User: The target is the DUF3455 domain-containing protein from Cyanobacteriota, and the binder is a nanobody; each chain is numbered sequentially from its first residue.
Target sequence: MQPSLSFALALVGLGLLNLSAHATPDLQIPKNLQAPSDQQLLFKLAAQGSQIYECKATNNPTQFEWVLKAPDAVLLDDRGQRSGKHYGGPTWEANDGSKIAGHLQEKTPAPDQNDIPWLLLQVKSHQGTGKFSPVNWIQRVQTQGGKAPDKGCDRAHEKAEVRVSYTANYHFYGASPLQNSLSEY
Starting nanobody: QVQLQESGGGLVQPGGSLRLSCAASGRTDNILSASWFRQAPGKEREFVAVASVPLGRTFYADSVQGRFTVSRDDAKNTVYLQMNSLKPEDTAVYYCAIDLRYNPYTADRYWGQGTQVTVSS

Here is the predicted structure of the unmutated complex.
């Protein structure tokens, strides 16, 4: 019997930390995940953190499933600096305190079906004034990890929580920024 | 509780057509989407098509784009997959899935039992 889960898995394989430096092919976003045509990309933030699952009974009381409870992630800008956090709601909160909450509108499997799906969410509420104030739509793309475990959820583990690491890129859309209509003369 | 039952599978010659149906019963409020997946022997289950409810969009895997059409009849709680110009590589067990949006961030997925489609000369 192997006793030790004392070792945290400190290192993911050597590919995860350094691959972002290579030129990437153009990202193709599935058509059903595109923001409405009157919305423009405002900015992107990377997420690094966990999907938190809870073990719950299904409608069949002898069957149990891991059910997504909430994300718990930091949001990073393109320089890798912390720009906010992402947590239950789902809520995205910037360092300036502005917050948005989303509501799922579209879902498509990731290219690697072992990764959590790509999403489109509509912003349903704004709180505070700041970075997130103009945001109306949120895409989650280029996901890695985050899927619920295949095992470990049964009656003996009801209400247990598990954290599953994930990364993703979030794209934030809003109405076109103010354009100077160049002066009509 | 949601139950899904696929029908309409069978044997068809290359170039032929089939229409799959997936009838949903039970609690079907808060549908996010209805989807079709397929699994050929020895392969992983793969996405085929989805019809979403909130925005009324459809999306297809590249391998079936232009040949397959997904549609829904809300009155009958039924989703359809019209498959035209069938090829031997379309041979698979086809599964219906419905996503119910009780969680604003994700949805619970429910699967049908599958229906066999075989395309051979």
């Amino acid at each position: 019997m192997q006793p030790s889960l004392s070792f945290a898995l400190a290192l993911v394989g050597l590919g995860l930390l350094n691959l972002s430096a290579h030129a990437t092919p153009d990202l193709q976003i599935p058509k059903n995940l595109q923001a409405p045509s009157d919305q423009q990309l405002l900015f992107k933030l990377a997420a690094q953190g966990s999907q938190i699952y809870e073990c719950k009974a299904t409608n069949n009381p002898t069957q149990f499933e891991w059910v997504l409870k909430a994300p718990d992630a930091v949001l990073l800008d393109d320089r890798g600096q912390r720009s906010g956090k992402h947590y239950g709601g789902p809520t995205w909160e910037a360092n300036d305190g502005s917050k948005i909450a989303g509501h799922l509108q579209e879902k498509t499997p990731a290219p690697d079906q072992n990764d959590i799906p790509w999403l489109l969410l509509q912003v349903k509420s704004h709180q505070g004034t700041g970075k997130f104030s103009p945001v109306n739509w949120i895409q989650r793309v280029q996901t890695q990890g985050g899927k619920a475990p295949d095992k470990g959820c049964d009656r003996a583990h009801e209400k247990a929580e598990v954290r599953v690491s994930y990364t993703a890129n979030y794209h934030f859309y809003g109405a076109s920024p103010l354009q100077n209509s160049l002066s009509e003369y | 509780q949601v139950q899904l039952q696929e029908s309409g599978g069978g044997l068809v010659q290359p170039g032929g057509s089939l229409r799959l149906s997936c009838a949903a019963s039970g609690r079907t409020d808060n549908i996010l989407s209805a989807s079709w997946f397929r699994q050929a022997p020895g392969k992983e289950r793969e996405f085929v098509a989805v019809a979403s409810v909130p925005l009324g969009r459809t999306f297809y895997a590249d391998s079936v784009q232009g040949r397959f059409t997904v549609s829904r009849d809300d009155a009958k709680n039924t989703v359809y997959l019209q498959m035209n110009s069938l090829k031997p590589e379309d041979t698979a067990v086809y599964y219906c899935a419905i996503d119910l949006r009780y969680n604003p961030y994700t949805a619970d997925r429910y699967w049908g039992q599958g229906t066999q489609v075989t395309v051979s000369s």
All structures and outcomes here are computed, with each effect read from a predicted model of the binding interface rather than measured. The first step makes two replacements in CDR3, Pro104 to Tyr and Ala107 to Trp. What happens?

Expert: The pair is expected to be a far weaker binder, so the baseline stays as it is. In the baseline, Pro104 lies against the target's His103 and shares a backbone-to-backbone hydrogen bond with its Leu104, while Ala107 makes only slight contact. With both replacements, the model finds no placement it can trust. Two large aromatic rings may be too bulky for this part of the loop, but the step can't say which one matters more.

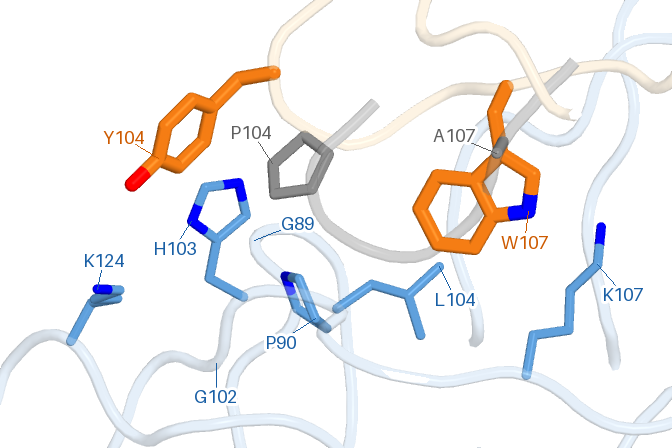
Pro104 to Tyr and Ala107 to Trp on the earlier pose, with old side chains gray, new ones orange and target residues such as His103, Leu104 and Lys107 blue. Here and below, any dashes link polar atoms that lie close in one sampled model; only those that persist from model to model count as bonds in the text.

User: Next, Leu32 to Asp in CDR1 together with Pro54 to Ser in CDR2?

Expert: Predicted affinity decreases sharply, and neither replacement is kept. Leu32 rests on the target's Leu104 and Gln105; Pro54 only grazes Gln105. The variant has no dependable pose, so there are no new contacts to compare. A likely reason is that aspartate puts a charge where leucine offered a greasy surface to Leu104, though the serine could also contribute.

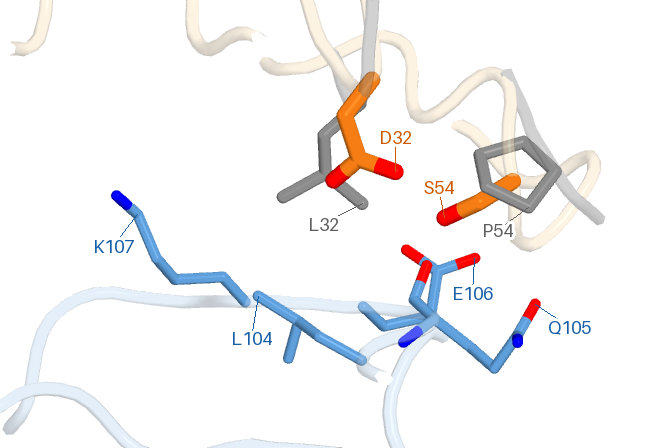
Leu32 to Asp and Pro54 to Ser on the earlier pose, with the target's Leu104, Gln105, Glu106 and Lys107.

User: What if Leu32 stays hydrophobic, as Ile, while Arg101 in CDR3 becomes Pro?

Expert: This is also predicted to bind much worse, and the baseline holds. Arg101 packs against the target's His103 and Leu104, and its side chain hydrogen-bonds to the backbone of Leu104. Proline has no side chain able to make that bond, which probably hurts. Because Leu32 changes too, the loss can't be pinned on Arg101 alone, and the interface is again not predicted with confidence.

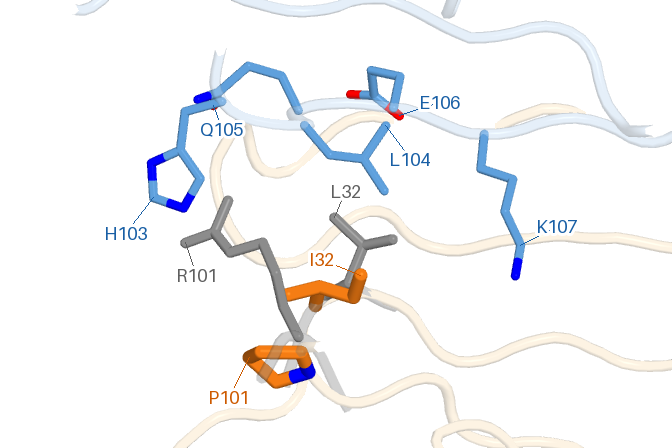
Leu32 to Ile and Arg101 to Pro on the earlier pose, with the target's His103, Leu104, Gln105, Glu106 and Lys107.

User: Now two more CDR3 positions: Thr106 to Phe and Arg109 to Glu?

Expert: The predicted effect is strongly negative, and both are dropped. Thr106 sits on the target's Leu68, and Arg109 lies near Lys107, a positive charge beside a positive charge. Glutamate should suit that lysine better on charge alone, yet the combination loses its reliable pose. Perhaps phenylalanine is too large at 106, but this pair doesn't separate the two effects.

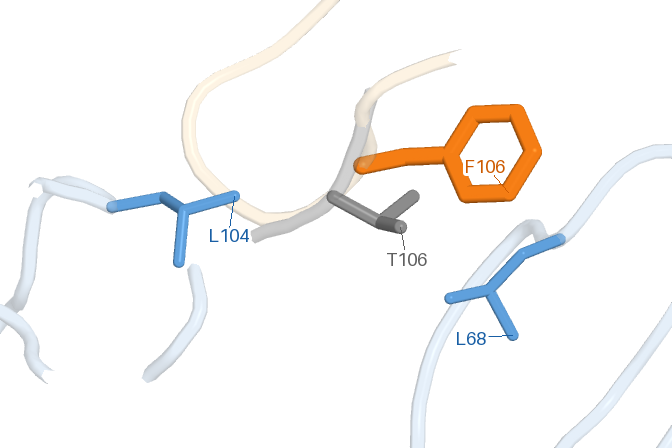
Thr106 to Phe, with the target's Leu68 and Leu104.

User: And Ala107 to Asp with Asp108 to Tyr, side by side in CDR3?

Expert: A predicted gain: both replacements are carried forward into a new baseline. Ala107 barely meets the target, whereas Asp107 packs against the target's Lys107 and forms a salt bridge with it. Asp108 has no lasting contact; Tyr108 packs on the target's Glu65 and hydrogen-bonds to it. Opposite charges at 107, and an uncharged partner for Glu65 in place of a second acid, plausibly explain the improvement, though the two shares aren't separated.

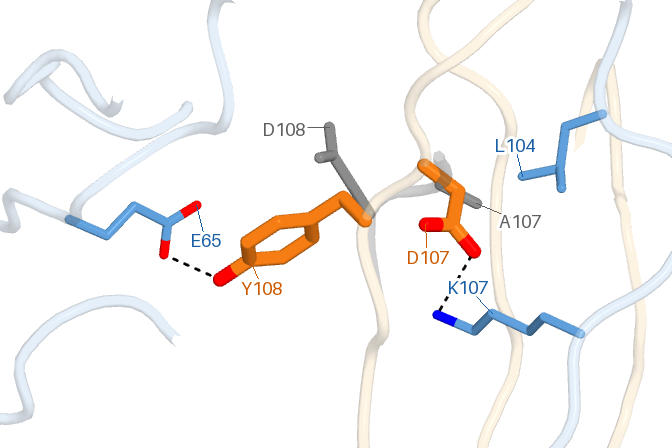
Ala107 to Asp and Asp108 to Tyr, with the target's Glu65, Leu104 and Lys107.

User: From there, Leu55 to Gly in CDR2 and Asp99 to Glu in CDR3?

Expert: It is expected to be a much weaker binder, so the baseline is unchanged. Leu55 covers the target's Gln105, Glu106 and Trp137, and Asp99 has a salt bridge with Lys107. Glycine removes the whole leucine side chain, a probable source of loss. Glutamate keeps the charge but is longer; whether that matters can't be told, as the variant's binding pose is unresolved.

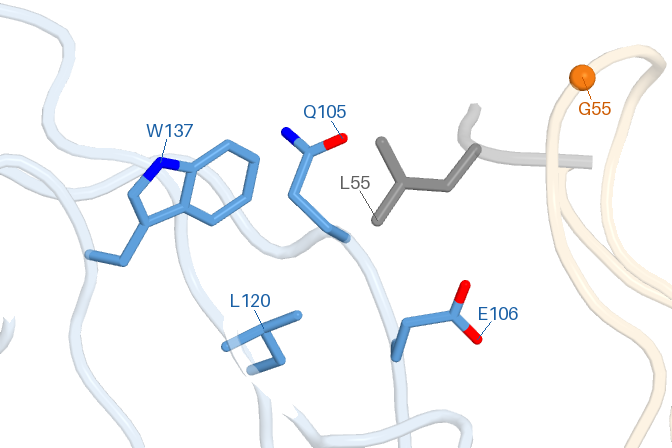
Leu55 to Gly on the earlier pose, with the target's Gln105, Glu106, Leu120 and Trp137.

User: How about Pro54 to Gln in CDR2 with Tyr102 to Arg in CDR3?

Expert: Predicted affinity falls a long way, and neither is adopted. The baseline contacts don't explain why: Pro54 only brushes the target's Gln105, and Tyr102 has no stable contact with the target at all. One possibility is that these residues help hold their loops in shape, but with no trustworthy pose for the variant that stays a guess.

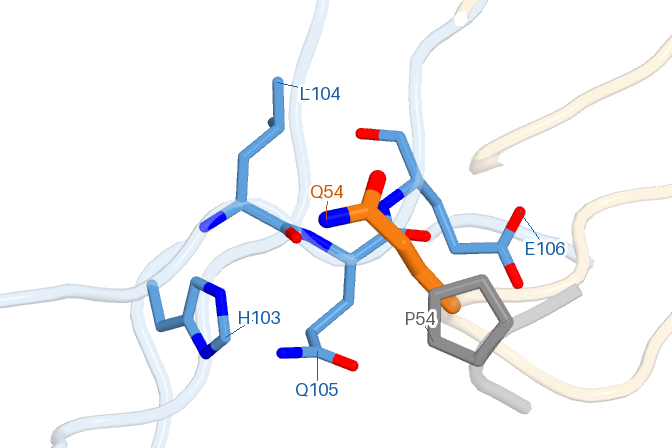
Pro54 to Gln on the earlier pose, with the target's His103, Leu104, Gln105 and Glu106.

User: Then a single replacement, Thr106 to Gly in CDR3?

Expert: This one is predicted to bind better, and Gly106 joins the baseline. Oddly, it does so while giving up a contact: Thr106 packs on the target's Leu68, and Gly106 touches nothing steadily. The gain therefore can't come from new side-chain contacts at 106. A smaller residue may give the loop more freedom to settle, which would also fit the poor result of the pair containing phenylalanine here.

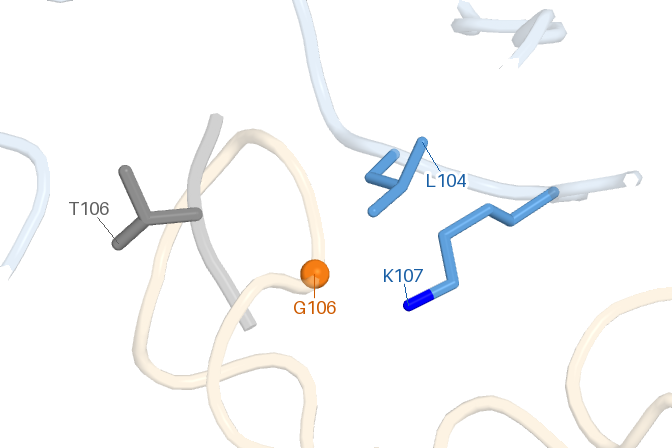
Thr106 to Gly, with the old binder laid onto the new pose and the target's Leu104 and Lys107.

User: Leu32 to Ile again, but alone this time?

Expert: It is predicted to bind worse, a plain loss though not a collapse, and leucine stays. In the current baseline Leu32 packs on the target's Leu104, Gln105 and Lys107; Ile32 keeps only Leu104. Elsewhere, Tyr108 gains a hydrogen bond to Glu65 but loses its packing on Val67. Both side chains are hydrophobic and similar in size, so the difference in shape probably matters.

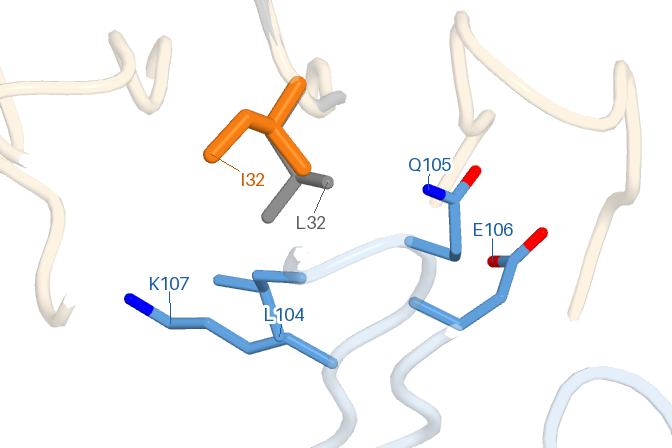
Leu32 to Ile, with the target's Leu104, Gln105, Glu106 and Lys107.

User: And Ser52 to Gly in CDR2, also alone?

Expert: A large predicted loss, so Ser52 remains. It hydrogen-bonds to the target's Glu106, and glycine has no side chain to replace that bond. Since nothing else changes, the loss belongs to this position. The missing hydroxyl is the likely cause, although glycine's extra flexibility could add to it; the variant yields no confident interface.

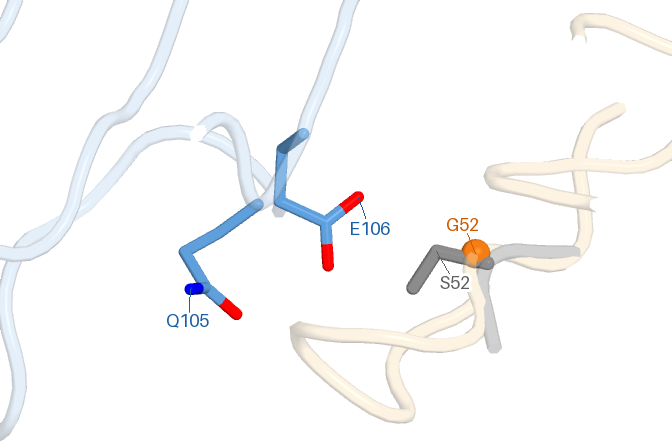
Ser52 to Gly on the earlier pose, with the target's Gln105 and Glu106.

User: Next, Pro54 to Arg in CDR2 with Asp99 to Gly in CDR3?

Expert: The predicted effect is heavily negative, and the baseline stands. Pro54 now packs on the target's Gln105, while Asp99 both packs on Lys107 and pairs with its charge. Glycine abolishes that salt bridge, a probable part of the damage. Arginine's share is unknown, since the model doesn't place the variant reliably.

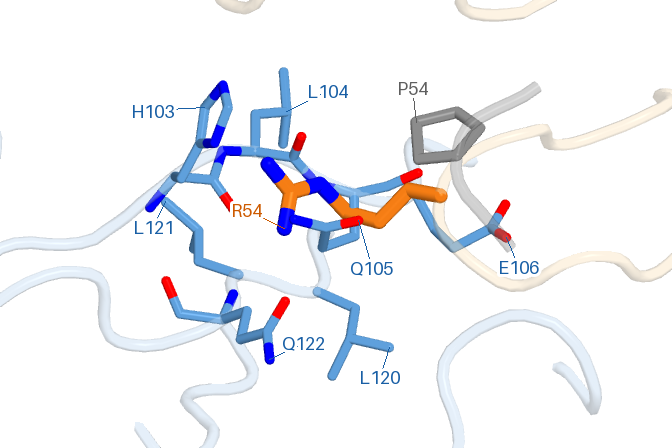
Pro54 to Arg on the earlier pose, with target residues including Leu104, Gln105, Glu106 and Leu120.

User: What about Arg57 to Tyr in CDR2 and Pro104 to Leu in CDR3?

Expert: It is expected to bind far more weakly, and both are rejected. The predicted pose also differs. Arg57's side chain hydrogen-bonds to the backbone of the target's Asn32 and Gln34 and packs on Asn32 and Glu106; Tyr57 retains only the packing on Asn32. Leu104 of the binder actually gains packing, on the target's Pro90, Leu104 and Leu119. That extra greasy contact evidently doesn't compensate, and losing arginine's bonds is a reasonable suspect.

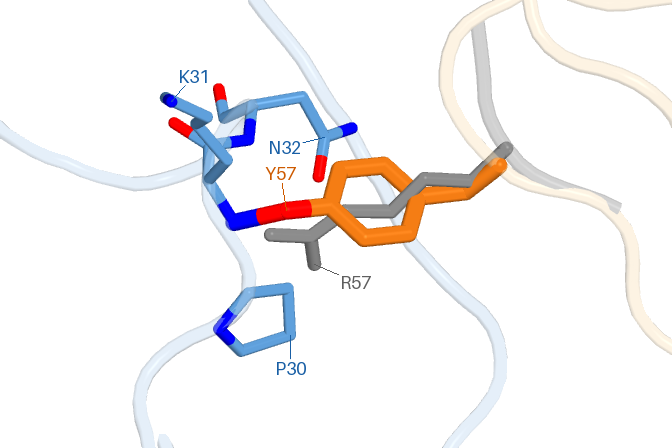
Arg57 to Tyr, with the old binder laid onto the new pose and the target's Pro30, Lys31 and Asn32.

User: Leu32 to Asn, on its own?

Expert: Predicted affinity drops severely, more than with isoleucine alone, and Leu32 is retained. Asparagine is close to leucine in size but polar, so it probably makes a poor partner for the target's Leu104. No dependable pose emerges, so what becomes of the contacts with Gln105 and Lys107 is unknown.

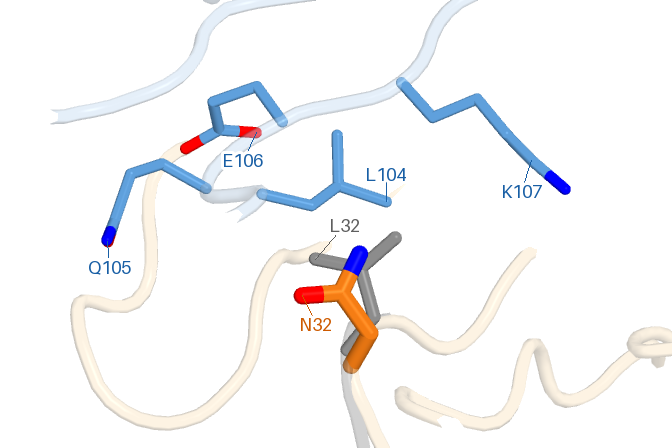
Leu32 to Asn on the earlier pose, with the target's Leu104, Gln105, Glu106 and Lys107.

User: Leu32 to Lys, with Phe59 to Met in CDR2?

Expert: Much worse again by prediction, with nothing carried forward. A lysine at 32 would bring a positive charge towards the target's Lys107, which is likely unfavourable. Phe59 packs on the target's Pro30, Asn32 and Thr108; methionine is still hydrophobic but lacks the aromatic ring. The step doesn't reveal how the loss divides, and the complex isn't confidently modelled.

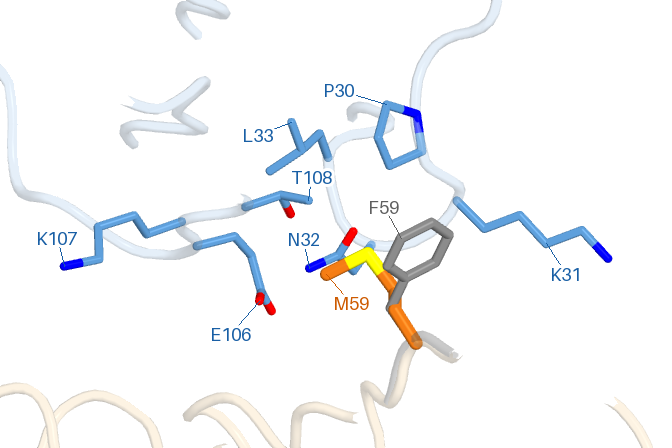
Phe59 to Met on the earlier pose, with target residues including Pro30, Asn32 and Thr108.

User: Leu32 to Val, with Tyr105 to Arg in CDR3?

Expert: The pair carries a large predicted loss, and the baseline survives intact. Tyr105 packs on the target's Leu68, Pro71 and Pro90, a nonpolar patch where a charged arginine is probably a poor substitute for an aromatic ring. Valine is smaller than leucine and may also cost something, but without a settled pose the two can't be told apart.

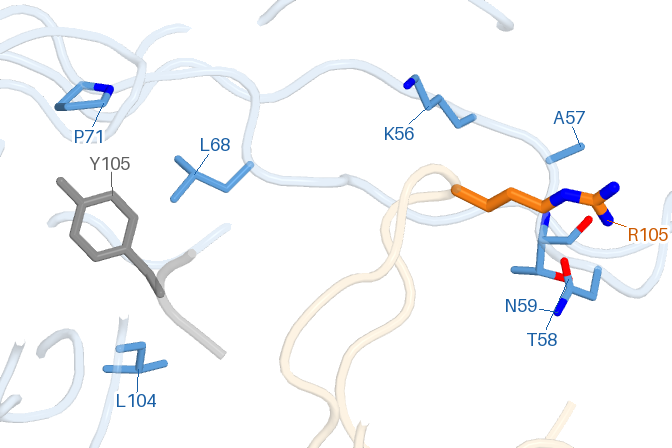
Tyr105 to Arg on the earlier pose, with target residues including Asn59, Leu68, Pro71 and Leu104.

User: Leu100 to Asp and Asn103 to Tyr, both in CDR3?

Expert: Here the predicted effect is positive, and both replacements enter the baseline. Their own contacts don't explain it: position 100 has no steady contact before or after, and 103 merely skims the target's Leu68 either way. Instead the pose shifts. Glu44 now packs on the target's Gln113, Phe59 on Lys31 and Pro104 on Leu104. In exchange, Arg101 loses its bond to the backbone of Leu104, Tyr105 leaves Leu68 and Tyr108 leaves Glu65.

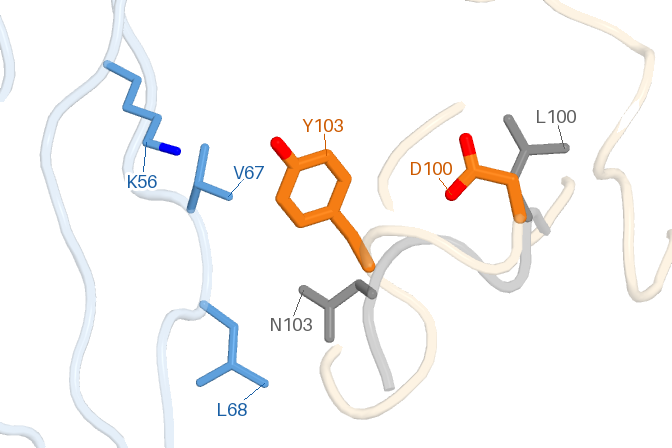
Leu100 to Asp and Asn103 to Tyr, with the target's Lys56, Val67 and Leu68.

User: With that pose, Leu55 to Gln in CDR2 and Tyr105 to Phe in CDR3?

Expert: The design is predicted to bind far worse, so both are discarded. Leu55 packs on the target's Gln105 and Trp137, where polar glutamine is probably less suitable. Tyr105 now packs on Pro90, Leu104, Leu119 and Leu121, and its backbone hydrogen-bonds to Arg140. Phenylalanine keeps the ring and loses only the hydroxyl, for which no contact is listed, so its part in the loss is unclear.

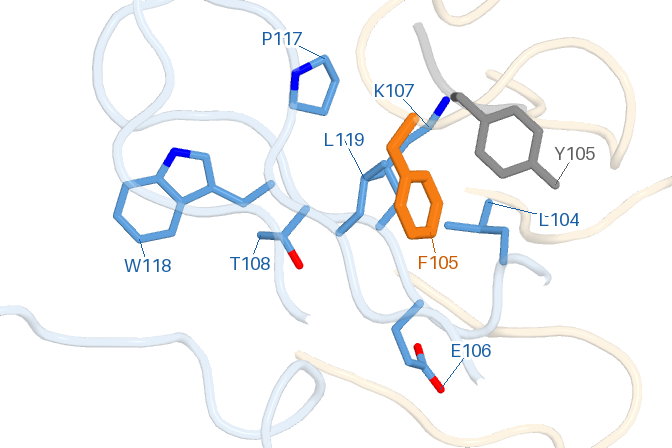
Tyr105 to Phe on the earlier pose, with target residues including Leu104, Lys107, Pro117 and Leu119.

User: And Leu55 to Ile with Tyr108 to Phe?

Expert: A steep predicted loss once more; the baseline keeps Leu55 and Tyr108. Tyr108 packs on the target's Lys107, Pro109 and Pro117, and Leu55 still covers Gln105 and Trp137. Both replacements are conservative, and the contacts don't account for so large an effect. The model has no confident pose to offer a clue.

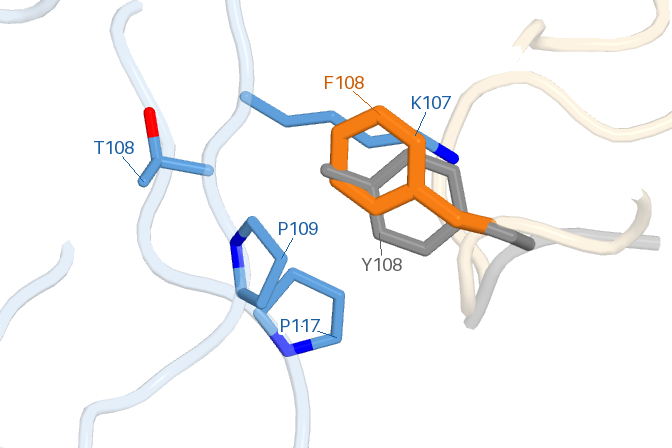
Tyr108 to Phe, with the target's Lys107, Thr108, Pro109 and Pro117.

User: Which design comes out best overall?

Expert: The one holding five replacements, all in CDR3: Leu100 to Asp, Asn103 to Tyr, Thr106 to Gly, Ala107 to Asp and Asp108 to Tyr. It is predicted to bind far better than the start, with a confidently modelled interface. Asp107 now has its salt bridge with the target's Lys147, while Arg109 has one with Glu65.
Final design: QVQLQESGGGLVQPGGSLRLSCAASGRTDNILSASWFRQAPGKEREFVAVASVPLGRTFYADSVQGRFTVSRDDAKNTVYLQMNSLKPEDTAVYYCAIDDRYYPYGDYRYWGQGTQVTVSS

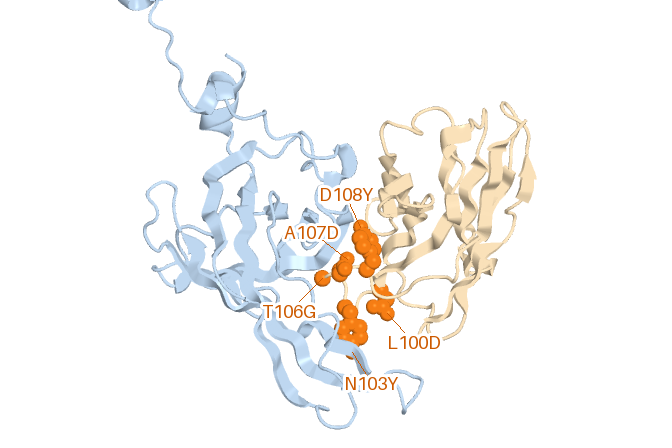
The whole final complex, with the target pale blue, the binder pale orange and the side chains that differ from the start as orange spheres.

User: So what does this target want from a binder?

Expert: The predictions favor a CDR3 that matches the target's charges. Asp99 pairs with Lys107, and both steps that alter it fare badly, though always with a partner change. An acid at 107 finds a lysine in either pose, and Arg109 ends up opposite Glu65. Tyrosine at 105 and 108 covers nonpolar and proline-rich surface; avoid arginine at 105, and treat even phenylalanine at either position with caution, since it was tried only in pairs. Glycine suits 106, while bulk there is suspect.

In CDR2, keep Ser52 for its bond to Glu106, the clearest lesson here because glycine fails alone. Arg57 grips the target's backbone at Asn32 and Gln34, Phe59 adds aromatic packing nearby, and Leu55 covers Gln105 and Trp137. Replacements at these three lose heavily, but only in combinations, as do all those at Pro54 and Pro104.

In CDR1, leucine is the best choice tested at 32: isoleucine alone costs something, asparagine alone much more. That evidence predates the final shift in pose, after which Leu32 is no longer among the listed contacts, so it deserves rechecking. Finally, the gain from Asp100 and Tyr103 shows that a replacement can help without a new contact of its own, by changing how the whole binder is predicted to sit.